# Tuning a nanobody against a Peptidase C39-like domain-containing protein

The surface to be covered on this Peptidase C39-like domain-containing protein is a helix with exposed aromatic side chains and the loop that follows it. The binder is a nanobody, numbered sequentially along its chain.

Target: MSRWKPYNPNPRASNVGDCTVRAISKALNQDWETTYAGLSFMGFSLSDMPSANHVWSAYLRRKGFRRHLVDDHNQDIYTVRDFCEDNPKGTYILAIDGHVVCVQDGYYWDSWDSGNEIPIYYWER

Starting nanobody: EVQLVESGGGLVQPGGSLRLSCAASGRTFSVHLYGWFRQAPGKGRELVASIFRSSDITYYPDSVEGRFTISRDNAKRMVYLQMNSLRAEDTAVYYCAARIIFSPESFENYWGQGTQVTVSS

Modelled complex:
């Protein structure tokens, strides 16, 4: 059975350019606009762009998330789908090279099937 | 290319109120965010209120939530900060700020000269 839940909260039709807003919206159960505003304010506060890693990282830390590396021995072969199988409960945000995806209760919520992507680190609350 | 001029600072007793004003000029239609920052002596500048130019969505840190209110009047090109229930720790220079975003990778922040707020018994 597929662990992919198609998900795109963007009210205007989206592309991969808003993956951080998408993943965080699912993880926090908040609408796209609320997430975008929060990231925008954090960027203003930190004098950088919302897309800068330290900006959306600071937003997540403020929301109670902590960052963890994916186990090094699995880094090149351990997929988003594998992460879902190993973590059937909880809410996580997985960072991939050039992408971010929410894993919640053993499913990944994304606008495309990112199940074969290789996460580098993840955020857990 | 946005000029910002603050006014309304001054000396006030604890528990008192002040209203700060910021007159914006130049390319204000291009502004993404307005905000108020403050800086106490020996401290970094911190954001205490922000509002989008094109919507009423606002932000306040916990330290001022419920006490400070940002507002704007785009027709008059004014930004305001209503500060209520003031405390000694609110003593700082308050700066009006505006942010323009040119691309996903570039922005400019514009700053006023600052206005002193002193809360003293």
């Amino acid at each position: 059975m597929s662990r992919w839940k198609p998900y795109n909260p963007n009210p205007r039709a989206s592309n991969v350019g808003d993956c951080t807003v998408r993943a965080i919206s699912k993880a926090l159960n908040q609408d796209w606009e609320t997430t975008y505003a929060g990231l925008s304010f954090m960027g203003f506060s930190l004098s950088d762009m919302p897309s800068a890693n330290h900006v959306w990282s600071a937003y997540l830390r403020r929301k109670g998330f902590r960052r963890h590396l994916v186990d090094d021995h699995n880094q090149d072969i351990y997929t988003v789908r594998d992460f879902c199988e190993d973590n059937p409960k909880g809410t996580y945000i997985l960072a991939i090279d050039g992408h971010v995806v929410c894993v919640q209760d053993g499913y990944y919520w994304d606008s495309w099937d990112s199940g074969n992507e290789i996460p580098i680190y993840y955020w857990e609350r | 290319e946005v000029q910002l001029v603050e006014s309304g600072g001054g000396l006030v007793q604890p528990g008192g109120s002040l209203r700060l004003s910021c007159a914006a000029s130049g390319r204000t239609f291009s502004v993404h965010l307005y905000g108020w920052f403050r800086q106490a002596p020996g401290k970094g500048r911190e954001l205490v209120a922000s509002i989008f130019r094109s919507s009423d969505i606002t932000y306040y840190p916990d330290s001022v939530e419920g006490r400070f209110t940002i507002s704007r009047d785009n027709a008059k090109r004014m930004v305001y900060l209503q500060m209520n229930s003031l405390r000694a720790e609110d003593t700082a220079v308050y700066y009006c700020a505006a942010r323009i975003i040119f691309s996903p990778e570039s922005f400019e922040n514009y700053w006023g000269q600052g206005t002193q707020v002193t809360v003293s018994s």

All structures and binding changes here are computed, not measured in the lab. Each trial makes replacements in the baseline, the best design so far. Residues belong to the binder unless identified as the target's.

## Trial 1: F52W, R99K and S106R

The sequence containing F52W, R99K and S106R is predicted to bind far more loosely than the baseline. In CDR2, F52 rests on the target's A37, S40 and F41. In CDR3, R99 lies against target F44 and hydrogen-bonds to the backbone of target G43 and D48, an arrangement lysine may not reproduce. S106 has no stable contact. The variant cannot be placed reliably, so its own contacts are unknown.

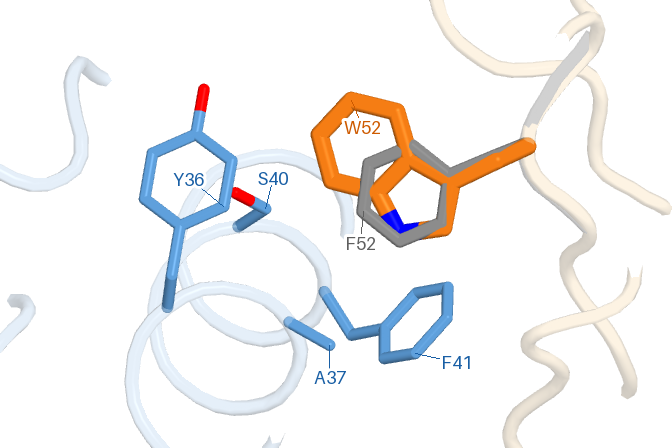
F52W overlaid on the baseline pose near target Y36, A37, S40 and F41, with the old side chain gray, the new orange and the target blue. These views use one predicted model apiece and draw its polar contacts as dashes; the discussion ignores those that don't recur across predictions.

## Trial 2: P104E and N109K

With P104E and N109K in CDR3, the predicted hold on the target loosens. Position 104 only grazes target M49, before and after. K109 turns marginal contacts with target F44 and S47 into hydrogen bonds, while Y59 stops packing against target R62. Added hydrogen bonds do not guarantee a gain.

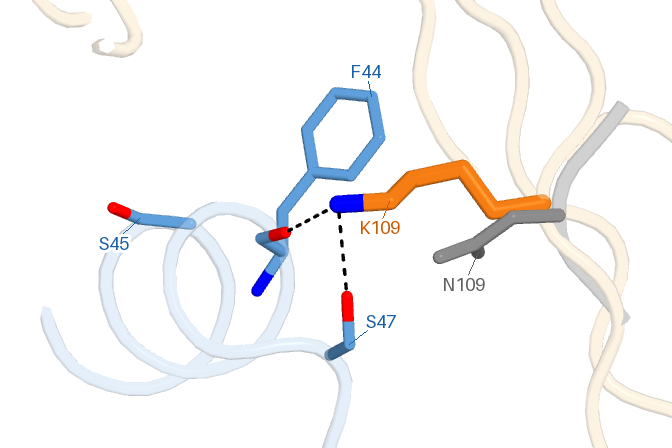
N109K beside target F44, S45 and S47.

## Trial 3: F52P, I57P and R99E

Modelled binding by the F52P, I57P, R99E variant trails the baseline badly, with no dependable pose. F52 and I57 both touch target F41, and prolines may distort their loop. Glutamate cannot donate R99's hydrogen bonds.

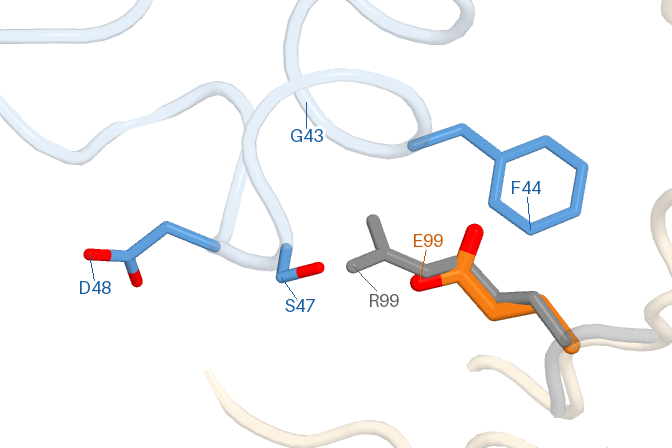
R99E overlaid on the baseline pose near target G43, F44 and D48.

## Trial 4: V31T and E105R

Should V31T and E105R be adopted, the target is expected to be held far more weakly. Neither V31 in CDR1 nor E105 in CDR3 touches it consistently, so contacts do not explain why the pose becomes uncertain.

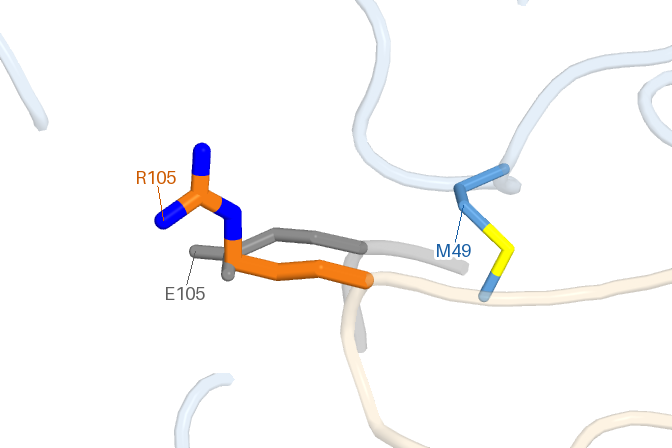
E105R with target M49.

## Trial 5: S103M, P104V and F107N

Here's the takeaway for S103M, P104V and F107N: predicted binding deteriorates sharply. S103 and P104 only brush target M49, but F107 covers target S47, D48 and M49. A small, polar asparagine probably cannot substitute for that ring, though no reliable pose confirms this.

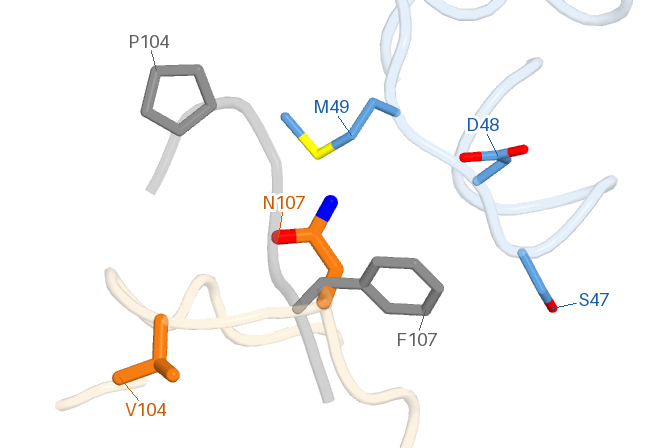
F107N and P104V near target S47, D48 and M49.

## Trial 6: Y34E and T58K

The sequence containing Y34E and T58K binds much more loosely in the model, without a clear placement. Y34 in CDR1 skims target F44, and T58 in CDR2 skims target F41. The new charges may disturb the nanobody's own structure.

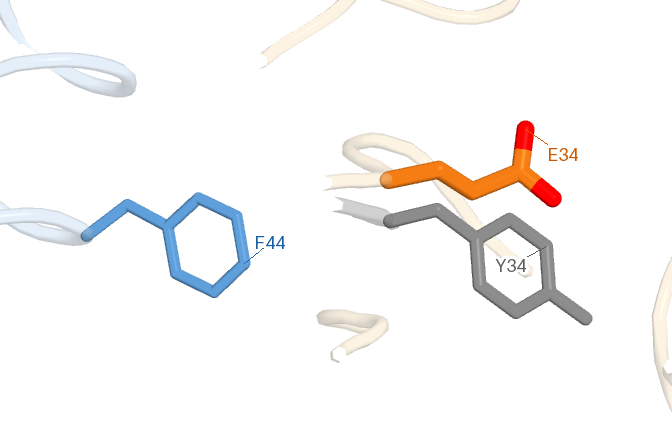
Y34E near target F44.

## Trial 7: R99M, F107H and N109Q

With R99M, F107H and N109Q, the computed hold loosens greatly and the pose is unresolved. Methionine lacks R99's hydrogen-bond donors, and histidine offers the target loop a smaller, more polar ring. N109 has little contact to lose.

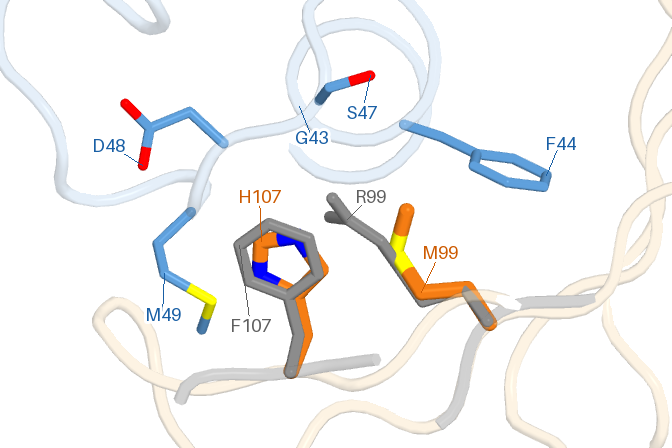
R99M and F107H overlaid on the baseline pose near target G43, F44, D48 and M49.

## Trial 8: L33K, I101Y and N109Y

Predicted binding by the L33K, I101Y, N109Y variant falls far behind the baseline. L33 in CDR1 sits against target S40, F41 and F44, where a charge is probably costly to bury. I101 touches target M49, and N109 is peripheral. With no trustworthy pose, the effects cannot be separated.

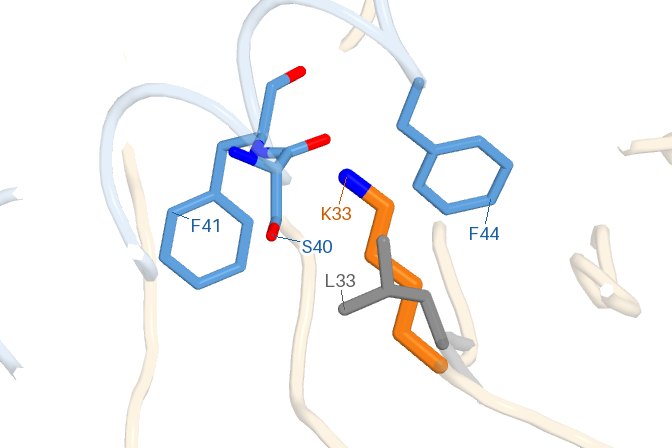
L33K overlaid on the baseline pose near target S40, F41 and F44.

## Trial 9: F52L, R99M and E105R

Should F52L, R99M and E105R be adopted, the predicted grip will be much weaker, with no settled pose. The helix-facing ring at 52 and the donors at 99 both disappear. E105R, though outside the contacts, also appeared in trial 4 and may contribute.

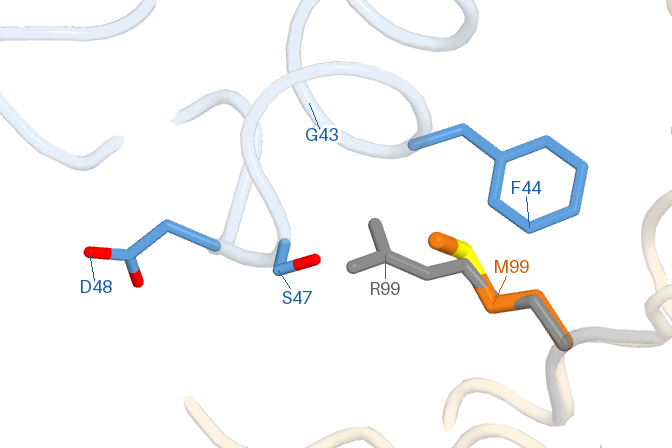
R99M overlaid on the baseline pose near target G43, F44 and D48.

## Trial 10: S50M and I57G

Here's the takeaway for S50M and I57G in CDR2: predicted binding holds roughly steady. M50 keeps serine's contacts with target F41 and F44 and adds target S40, while G57 gives up target F41. Framework L47 gains both target rings, but L33 and F52 lose target F41. Gains and losses may cancel, and the baseline stays.

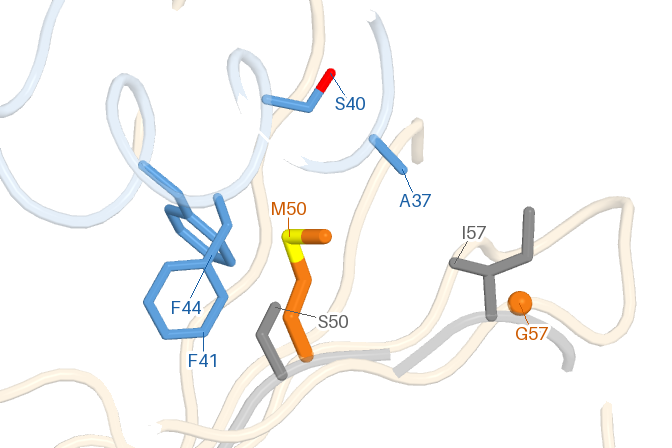
S50M and I57G beside target S40, F41 and F44.

## Trial 11: S50N, F52L and R99G

The sequence containing S50N, F52L and R99G is modelled as a far looser binder, with uncertain placement. Asparagine puts a polar amide by target F41 and F44, leucine shrinks the helix contact, and glycine removes R99's side chain entirely. Any of these could matter.

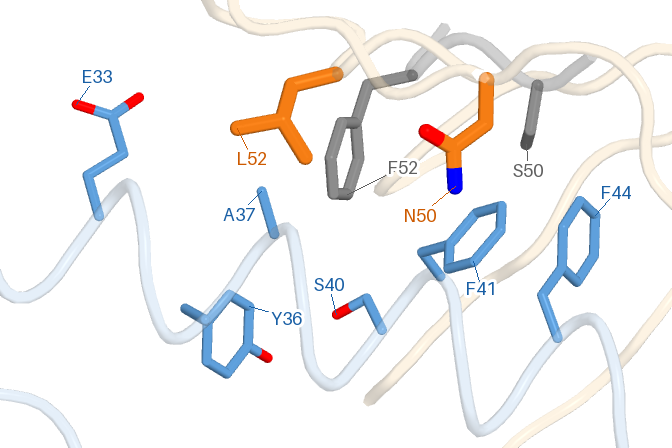
F52L and S50N near target A37, S40, F41 and F44.

## Trial 12: L33F, S50D and Y59H

With L33F, S50D and Y59H, the expected hold loosens severely, and no firm pose emerges. All three positions touch target F41, and Y59 also hydrogen-bonds to target R62. Aspartate against the target's rings is a plausible cause, as is crowding by F33.

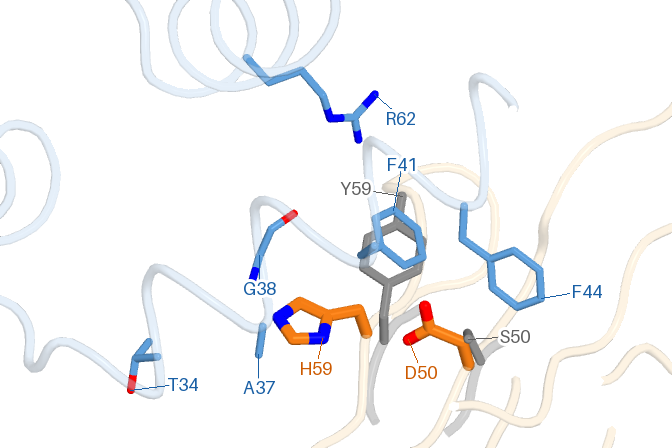
Y59H and S50D near target F41, F44 and R62.

## Trial 13: I101Y and P104E

Predicted binding by the I101Y, P104E variant surpasses that of the baseline. Y101 keeps isoleucine's contact with target M49 and extends to target P50, a good partner for an aromatic ring. E104 only grazes target V16, G17 and M49. Elsewhere, H32 gains a hydrogen bond to target Y36 and F52 packs against it, while Y59 loses its packing on target R62.

Each replacement appeared earlier with other partners and fared worse, and neither is tested alone. Both join the baseline.

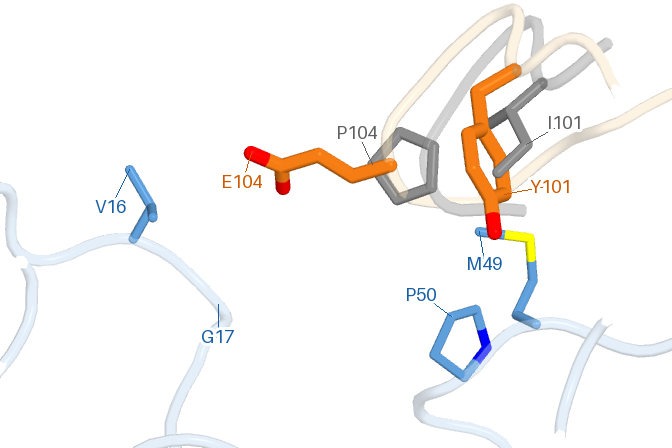
I101Y and P104E with target V16, G17, M49 and P50.

## Trial 14: S50F and I100V

Should S50F and I100V be adopted, the target is predicted to be held much more weakly than by the new baseline. S50 faces target F41 and F44, whereas I100 in CDR3 makes no lasting contact. The ring may not fit these surroundings, or valine may alter the loop. No reliable pose distinguishes the two.

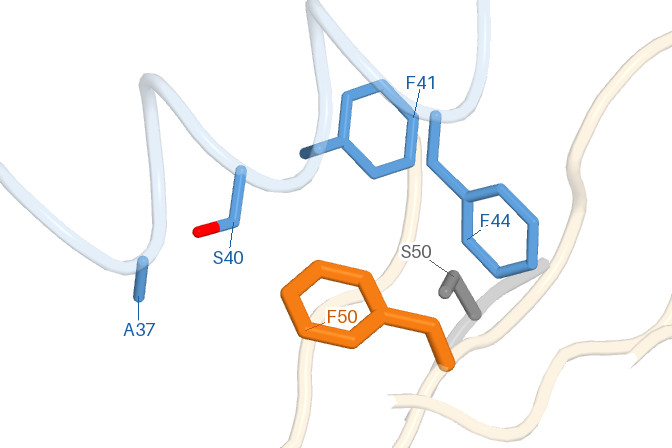
S50F near target S40, F41 and F44.

## Trial 15: G35Y, F52D and R99Y

Here's the takeaway for G35Y, F52D and R99Y: computed binding collapses, and the pose with it. G35 in CDR1 lies just beside target F44, perhaps leaving no room for tyrosine. Aspartate puts charge where F52 covers the helix, and Y99 is unlikely to reproduce arginine's hydrogen bonds.

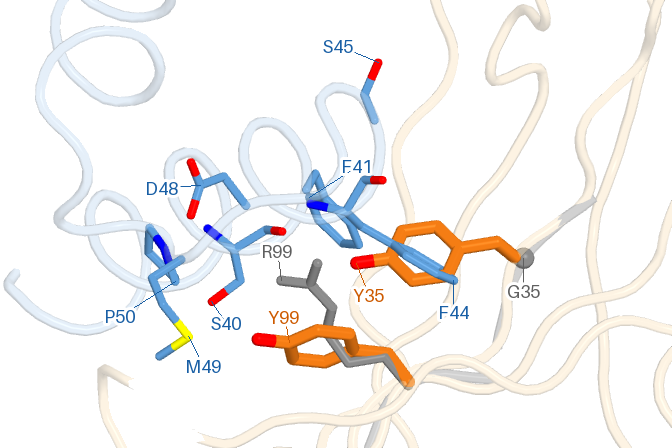
R99Y and G35Y overlaid on the baseline pose near target F44, S45 and D48.

## Trial 16: F29D, S50F and Y59L

The sequence containing F29D, S50F and Y59L is predicted to bind more tightly. F50 packs against target S40 as well as F41 and F44. L59 keeps target F41 and trades the hydrogen bond to target R62 for contact with target A37. Framework L47 and P61 gain target F41, while L33 and F52 lose it. Position 29 in CDR1 has no stable contact either way.

Phenylalanine at 50 is therefore not harmful in itself. The smaller L59 may make room for it, or I100V may have caused the drop in trial 14. All three replacements are carried forward.

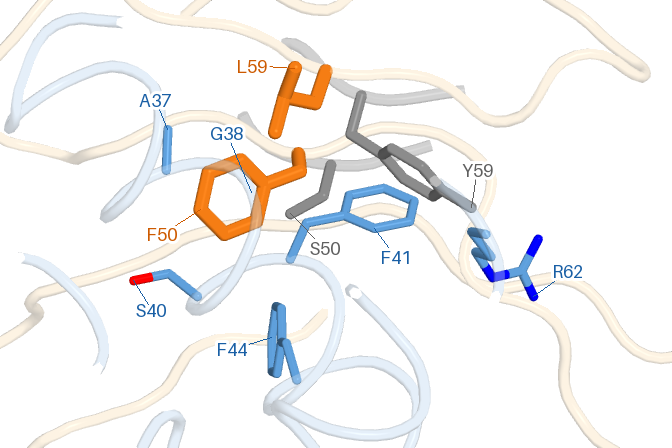
S50F and Y59L with target A37, S40, F41, F44 and R62.

## Trial 17: A98K, Y101I and F107M

With A98K, Y101I and F107M, the modelled hold loosens drastically, leaving no credible pose. Lysine adds bulk and charge in CDR3 where A98 skirts target F44. The other replacements remove the rings covering the target loop from S47 to P50, probably costing packing.

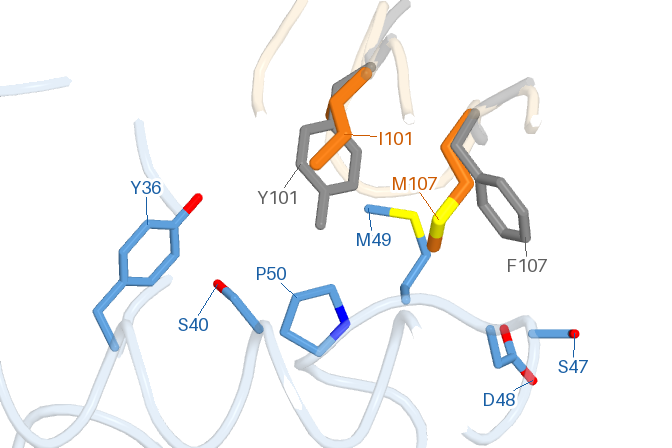
F107M and Y101I overlaid on the baseline pose near target S47, D48, M49 and P50.

## The resulting design

The best design comes from trial 16 and carries F29D, S50F, Y59L, I101Y and P104E. It is predicted to bind far better than the starting nanobody, with a confidently modelled interface.

Final nanobody: EVQLVESGGGLVQPGGSLRLSCAASGRTDSVHLYGWFRQAPGKGRELVAFIFRSSDITLYPDSVEGRFTISRDNAKRMVYLQMNSLRAEDTAVYYCAARIYFSEESFENYWGQGTQVTVSS

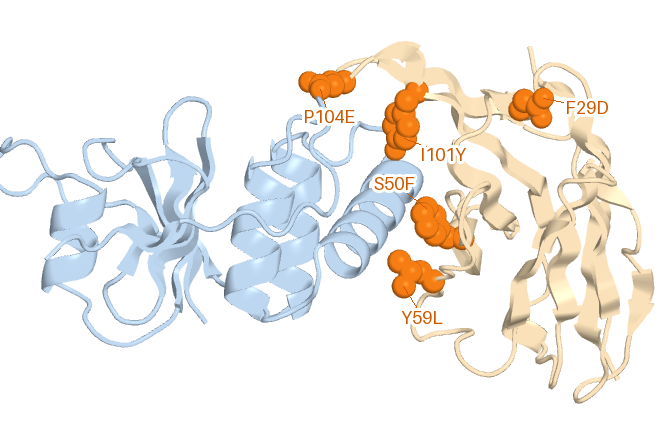
The final complex, with the target pale blue, the binder pale orange and the changed side chains as orange spheres.

## What this target wants

The predictions favor nonpolar cover for the target helix. L47, F50, L59 and P61 surround target F41, while L33, F37, L47, F50, A97 and N109 meet target F44. The ring of F52 covers target Y36, A37 and S40.

Where the helix meets the loop, they favor arginine at 99, which combines packing on target F44 with hydrogen bonds to the target backbone. Along the loop, they favor aromatic rings at 101 and 107, around target M49.

They argue against charges at 33 or 50, bulk at 35 or 98, and replacing F52, R99 or F107, although every such change came with others. Even replacements outside the contacts can accompany large predicted losses, so each combination needs its own assessment.